Student: The target is the coat protein of Fahrmivirus: MALTVNAKSYVADGFDVNSVRFQGPANTTTVVDRLIQKKTDAKPTALFSGLVRFMVKLTRTHTLTGAKTDTANSTVDINIARPVGISDADSDALVADLGAYIASSAFKTALKTGQTNG

The starting binder is a nanobody: EVQLVESGGGLVQAGGSLRLSCAASGFTVSNYMMTWYRQAPGKEREWVAAINTKGQTLYADSVKGRFTISRDNSKNTVYLQMNSLKPEDTAVYYCNVVLKDSYGKLYQYWGQGTQVTVSS

Here is the predicted structure of the unmutated complex.
């Protein structure tokens, strides 16, 4: 099992019932390059069919300059909750919109400067 | 020396069954995730089934309910039981392991593959 993430190969090295762990090419015992996918099944009630959750956590170790430590980890956490019964087209559109925003220069600038004004 | 040797492939009619074997040497199968892949002519190699160190299993949607991965630790062997075979299951089937060294670096190993042909 493998994922291609921006031309990098993330290879599965373990899984549990609802999750798969992938390690990237930079991963070592002291350097983290890891992607975990996890799902949670819907929990329906009498009035609502529930949400299916899909989660992704990307963790990477960075070398720092001008900080108190030589290294630290970043995490990127994506948690998508979709109602049971959503169409494939609506689901794909939701993901495409988020992907386009995250790839935008506006988002990257806001992230680097700490601006929250769009 | 790490080796994986697949066997049990052949020609079978649609609706039939086959059991593939992957005999492993150079490592203990129960200590690692073991995986079956397949590759049809002109297609990319695709993941089929996996078994983890706890004996839990995971399947591609296209084979769920028809294929069963298992292992026999005493024989250091992993199996793929394929039932209700369809012509689209025609492929070379590969056994795979990902080993990790003491520094956390991953190494992939593949068998030579075994041909499965499902006639209509």
């Amino acid at each position: 099992m493998a994922l291609t993430v921006n031309a990098k190969s993330y290879v599965a090295d373990g899984f549990d019932v609802n999750s798969v762990r992938f390690q990237g090419p930079a991963n070592t015992t002291t350097v983290v390059d890891r992607l975990i996918q996890k799902k949670t099944d819907a929990k329906p009630t009498a009035l609502f069919s529930g949400l299916v959750r899909f989660m992704v956590k990307l963790t990477r170790t960075h070398t720092l300059t001008g900080a108190k430590t030589d290294t630290a980890n970043s995490t990127v956490d994506i948690n998508i909750a979709r109602p049971v019964g959503i169409s494939d087209a609506d689901s794909d559109a939701l993901v495409a919109d988020l992907g386009a925003y995250i790839a935008s220069s506006a988002f990257k600038t806001a992230l680097k400067t700490g601006q929250t004004n769009g | 020396e790490v080796q994986l040797v697949e066997s049990g492939g052949g020609l079978v009619q649609a609706g039939g069954s086959l059991r593939l074997s992957c005999a492993a040497s150079g490592f203990t199968v129960s200590n690692y995730m073991m995986t079956w892949y397949r590759q049809a002519p002109g297609k990319e190699r695709e993941w089929v089934a996996a078994i983890n160190t706890k004996g839990q299993t995971l399947y591609a949607d296209s084979v769920k309910g028809r294929f069963t991965i298992s292992r026999d630790n005493s024989k250091n062997t992993v199996y793929l039981q394929m039932n209700s075979l369809k012509p689209e299951d025609t492929a070379v089937y590969y056994c795979n392991v990902v080993l990790k060294d003491s520094y956390g670096k991953l190494y992939q190993y593949w068998g030579q593959g075994t041909q499965v042909t499902v006639s209509s």

How does it sit, numbering each chain sequentially rather than by an antibody scheme?

Tutor: All structures and outcomes here come from computation, not experiment. The binder's Met33, in CDR1, lies against target Met1 and the strand from Ala12 to Phe15. Its CDR2 gathers around target Phe15 and Asp16, framework residues Tyr37 and Trp47 meet target Met1, and CDR3 reaches target Val11, Asp13, Gln23 and Thr29.

Student: The binder's Ile51 in CDR2 grazes target Phe15, and its Tyr103 in CDR3 hydrogen-bonds to target Thr29, backbone to backbone. Would you keep or drop Ile51→Pro with Tyr103→Pro?

Tutor: Drop it; predicted binding suffers badly, and no reliable pose emerges. Proline restricts the backbone and lacks an amide hydrogen, so either edit could be disruptive.

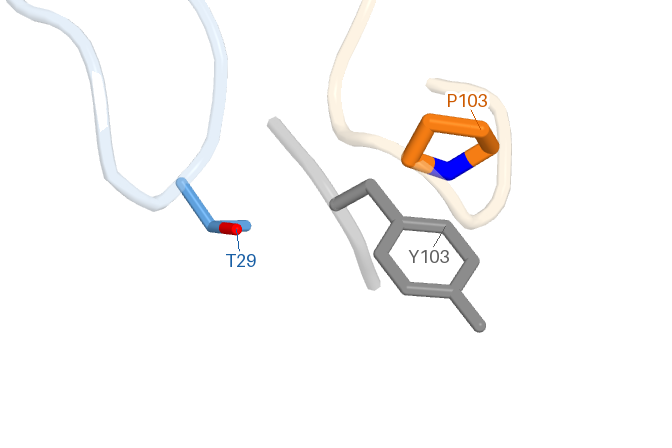
Tyr103→Pro beside target Thr29, with the old side chain gray, the new one orange and the target blue. In every panel, a dashed line is a polar contact in that particular model; the text goes by what most predictions agree on, which may be fewer bonds.

Student: Binder Leu58 in CDR2 rests on target Met1 and Phe15. Tell me whether Leu58→Asn with Tyr103→His affects binding.

Tutor: It seems to: modelled binding weakens, and the binder's placement is uncertain. Polar asparagine may suit those greasy neighbours poorly, though histidine could share the blame.

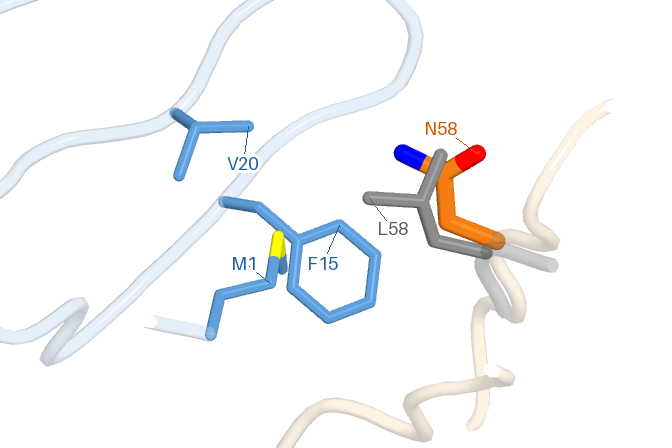
Leu58→Asn with target Met1, Phe15 and Val20.

Student: Binder Ala50 in CDR2 contacts target Phe15. True or false: Ala50→Ile with Tyr103→Gln binds less tightly than the running best.

Tutor: True, as predicted. There is no trustworthy pose to inspect. Isoleucine might crowd the target's ring, but its effect isn't separable from glutamine's.

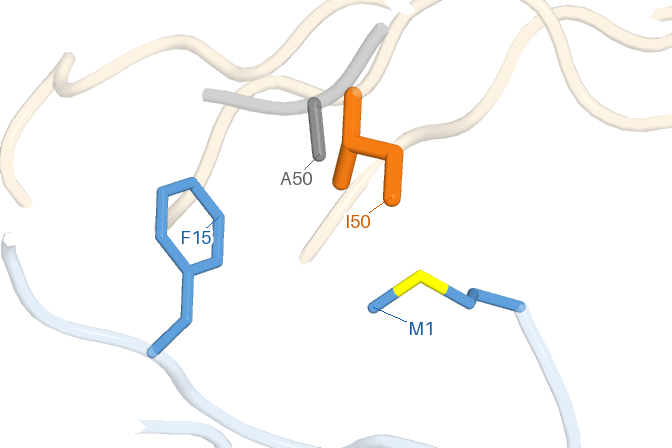
Ala50→Ile with target Met1 and Phe15.

Student: Binder Met33 spans target Met1 and Ala12 through Phe15. Does Met33→Leu reduce affinity?

Tutor: No, predicted affinity stays about level, so the starting design remains the running best. Leucine loses target Met1 and Gly14, while binder Tyr37 settles against that methionine, perhaps compensating.

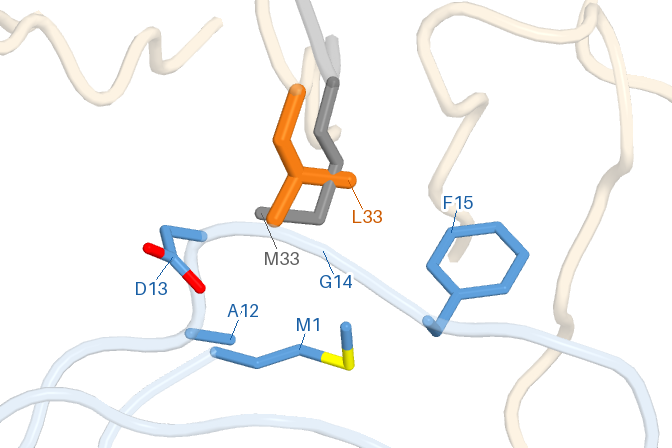
Met33→Leu with target Met1 and Ala12 through Phe15.

Student: In CDR2, Asn52 leans on target Phe15 and hydrogen-bonds to its backbone, while Lys54 forms a salt bridge with target Asp16. Is it correct that Asn52→His with Lys54→Arg outperforms the running best?

Tutor: No, it is predicted to do far worse, with no dependable pose. Arginine keeps the charge, so I suspect histidine fits poorly where asparagine meets the backbone, but neither edit is isolated.

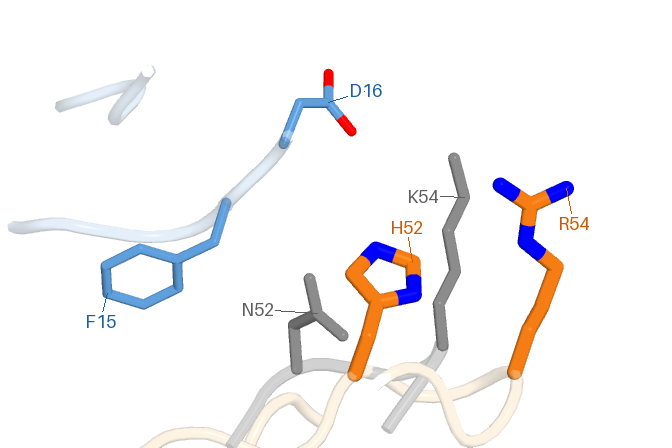
Asn52→His and Lys54→Arg with target Phe15 and Asp16.

Student: Gly104 in CDR3 brushes target Gln23, Asn27, Thr28 and Thr29. Keep Gly104→Val or drop it?

Tutor: Drop it; computed binding suffers and the pose is unresolved. The loop may need glycine's small size or backbone freedom.

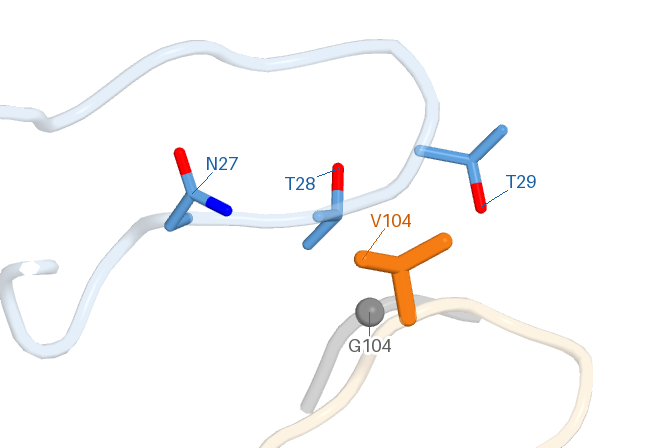
Gly104→Val with target Asn27, Thr28 and Thr29.

Student: Gln56 in CDR2 only skims target Phe15, Asp16 and Val17. Tell me whether Gln56→Leu with Tyr103→Arg affects binding.

Tutor: It seems to: predicted binding improves, and both edits enter the running best. Leucine nestles against those same target residues, while arginine retains the backbone bond to target Thr29. Added hydrophobic packing is the likelier cause, although the edits come together.

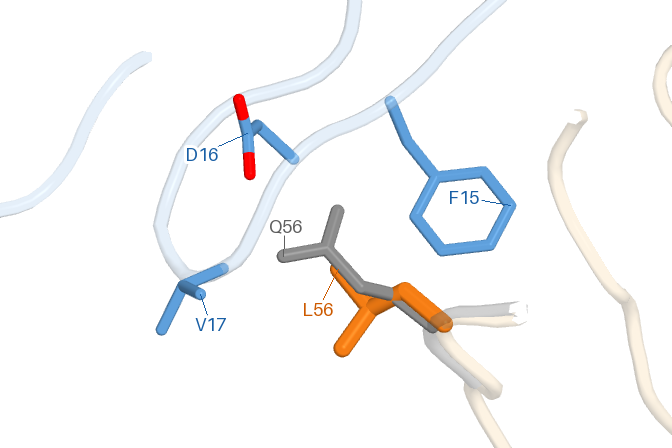
Gln56→Leu with target Phe15, Asp16 and Val17.

Student: Binder Met33 still covers target Met1 and Ala12 through Phe15. True or false: Met33→Leu on this new running best binds less tightly.

Tutor: False; modelled binding is roughly equal, and methionine stays. Leucine holds target Ala12, Asp13 and Phe15, which apparently suffices.

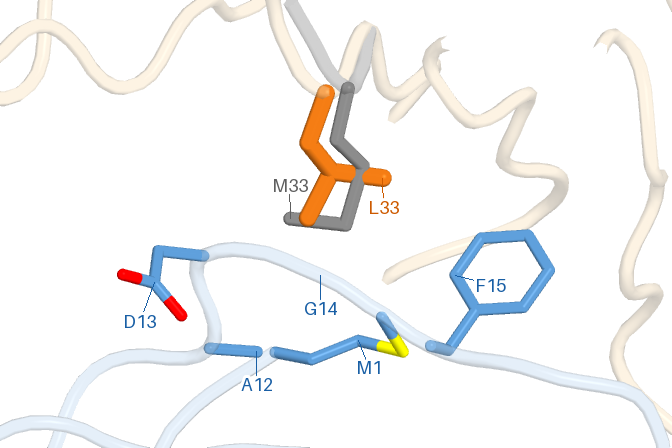
Met33→Leu beside target Met1 and Ala12 through Phe15.

Student: Thr35 in CDR1 hardly reaches target Met1, and binder Leu58 lies against target Met1 and Phe15. Does Thr35→Asp with Leu58→Met reduce affinity?

Tutor: No, it raises predicted affinity, and both edits carry forward. Aspartate hydrogen-bonds to the backbone of target Met1, and the new methionine keeps leucine's partners. The bond may anchor the start of the target chain, though a more flexible side chain at 58 could also help.

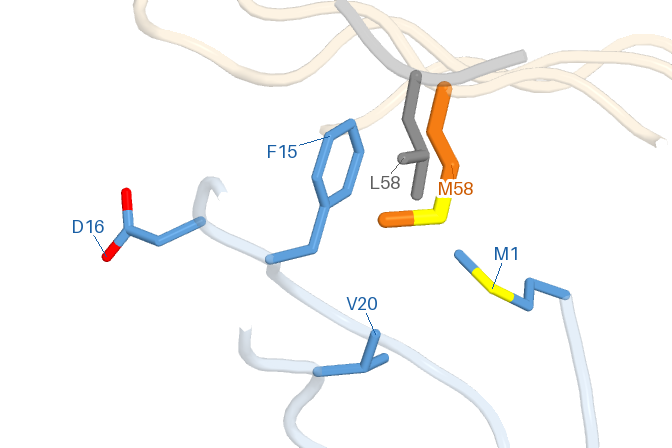
Leu58→Met with target Met1, Phe15, Asp16 and Val20.

Student: Binder Met33 now touches target Met1, Ala12, Asp13 and Phe15, and binder Met58 shares Met1 and Phe15. Is it correct that Met33→Phe with Met58→Leu outperforms the running best?

Tutor: No, it underperforms in the prediction. Phenylalanine trades target Met1 for Gly14, leucine keeps the same partners, and binder Leu106 gains target Asp13. The rigid ring may fit less well, or reverting position 58 may cost something.

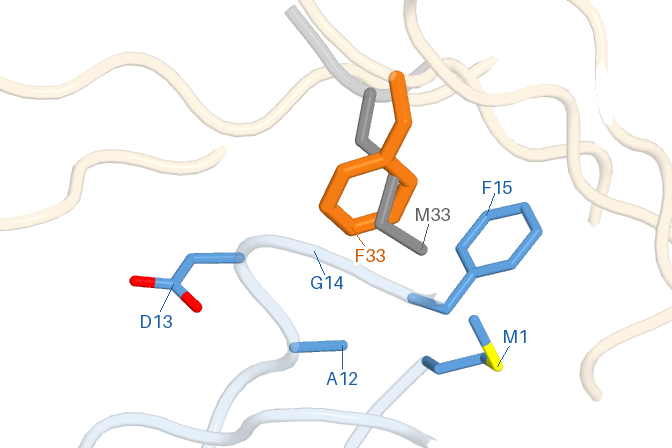
Met33→Phe with target Met1 and Ala12 through Phe15.

Student: Val98 in CDR3 presses against target Val11. Would you keep Val98→Ala?

Tutor: Keep it; predicted binding improves, making this the running best. Alanine only grazes target Val11 and Ala12, so the contacts don't explain the gain. Perhaps a smaller residue lets its neighbours settle.

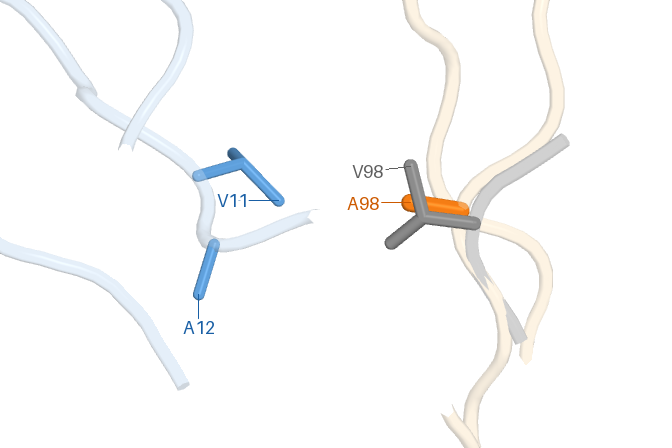
Val98→Ala with target Val11 and Ala12.

Student: In CDR3, Gly104 skims target Asn27 through Thr29, and Lys105 hydrogen-bonds to the backbone of target Pro25. Tell me whether Gly104→His with Lys105→Trp affects binding.

Tutor: It seems to: computed binding weakens sharply. Histidine rests on target Thr29, but binder Arg103 loses its backbone bond there, and tryptophan finds no stable partner. The added bulk probably displaces the loop.

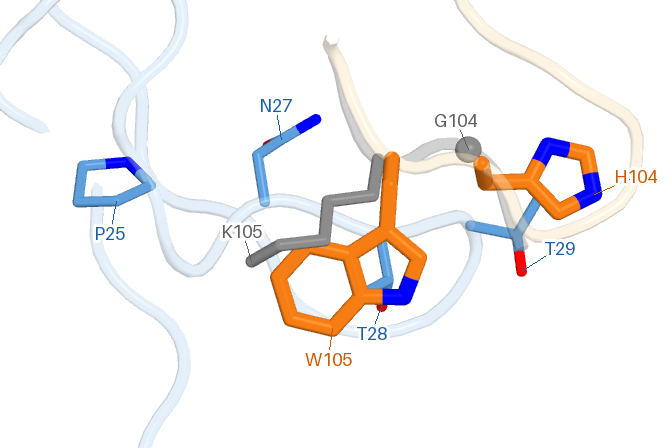
Gly104→His and Lys105→Trp with target Pro25, Asn27, Thr28 and Thr29.

Student: True or false: Lys105→Tyr alone, replacing the lysine bonded to target Pro25, binds less tightly.

Tutor: False; expected binding is about equal, and lysine stays. Tyrosine gives up that bond but lies against target Thr28, plausibly an even trade.

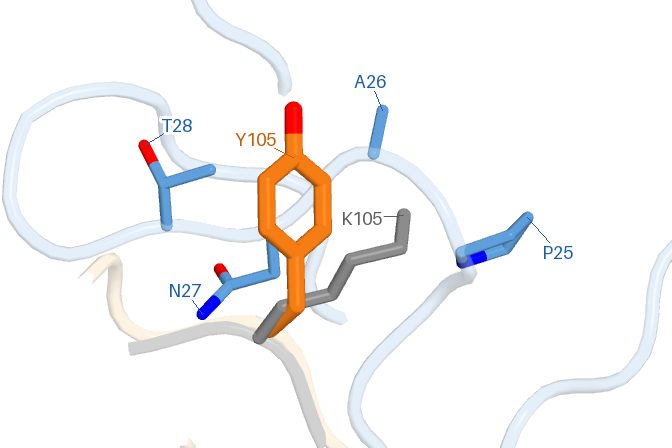
Lys105→Tyr with target Pro25 through Thr28.

Student: Binder Leu56 covers target Phe15, Asp16 and Val17, while its neighbour Thr57 just brushes Phe15. Does Leu56→Val with Thr57→Ile reduce affinity?

Tutor: Yes, predicted affinity falls. Valine loses target Asp16, and isoleucine remains peripheral. Valine's shorter reach is a plausible cause, though isoleucine may contribute.

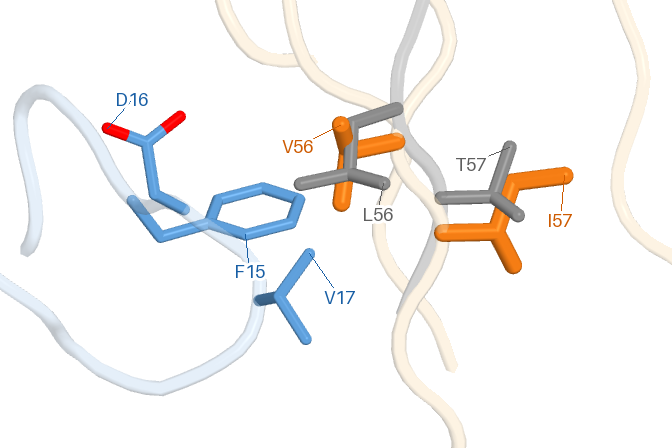
Leu56→Val and Thr57→Ile with target Phe15, Asp16 and Val17.

Student: Binder Thr57 grazes target Phe15, and binder Arg103 bonds to target Thr29. Is it correct that Thr57→Ala with Arg103→Leu outperforms the running best?

Tutor: No, predicted performance is on par, so neither edit is kept. Alanine stays marginal and leucine preserves the backbone bond, suggesting that arginine's charge is dispensable.

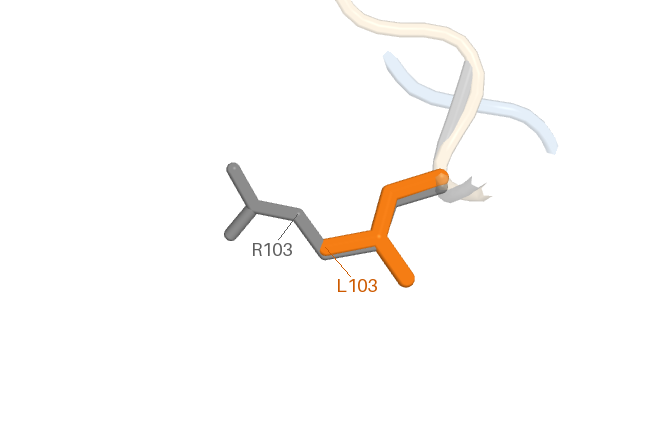
Arg103→Leu, with no target residue near enough to be drawn.

Student: Leu106 in CDR3 sits against target Val11, Asp13 and Gln23. Keep Leu106→Gly or drop it?

Tutor: Drop it; modelled binding suffers. Glycine makes no lasting contact, so leucine's coverage of those strand residues probably matters.

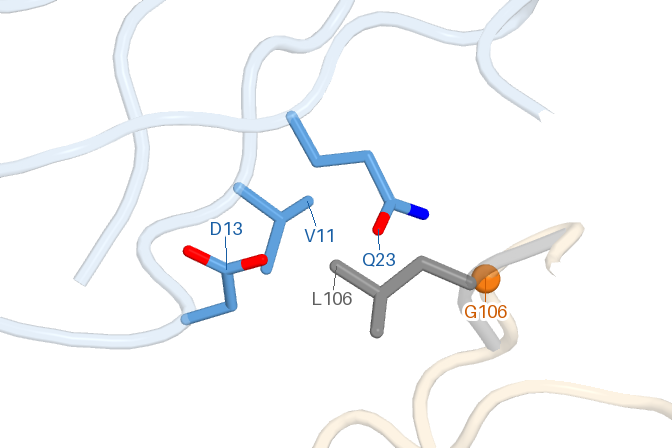
Leu106→Gly with target Val11, Asp13 and Gln23.

Student: Which design is best overall?

Tutor: The one carrying Thr35→Asp, Gln56→Leu, Leu58→Met, Val98→Ala and Tyr103→Arg. It is predicted to bind far better than the start, with moderate confidence in its interface. Its sequence is: EVQLVESGGGLVQAGGSLRLSCAASGFTVSNYMMDWYRQAPGKEREWVAAINTKGLTMYADSVKGRFTISRDNSKNTVYLQMNSLKPEDTAVYYCNVALKDSRGKLYQYWGQGTQVTVSS

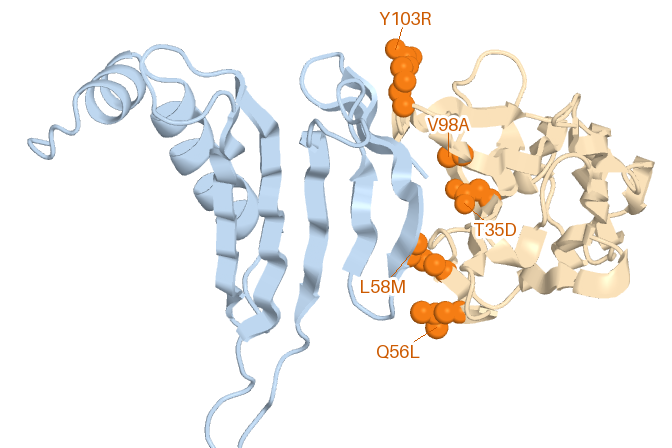
The final complex, with the target pale blue, the binder pale orange and the side chains that differ from the start as orange spheres.

Student: What does this target want from a binder?

Tutor: The predictions favor hydrophobic cover over target Met1, Phe15 and Val17, supplied by binder Met33, Trp47, Ala50, Leu56 and Met58. Leucine also serves at 33. Near target Val11, they favor a small residue at binder position 98 and a substantial one, leucine, at 106.

They also favor hydrogen bonds to the target's backbone: binder Asp35 and Tyr37 to Met1, binder Asn52 to Phe15, and the main chain of binder position 103 to Thr29, which tyrosine, arginine and leucine all maintain. Binder position 105 accepts lysine or tyrosine.

In the binder, they argue against enlarging Gly104 or stripping Leu106. Less certainly, because these edits come in pairs, they discourage proline at 51 or 103, bulkier residues at 33, 50 or 52, a shorter one at 56 and a polar one at 58.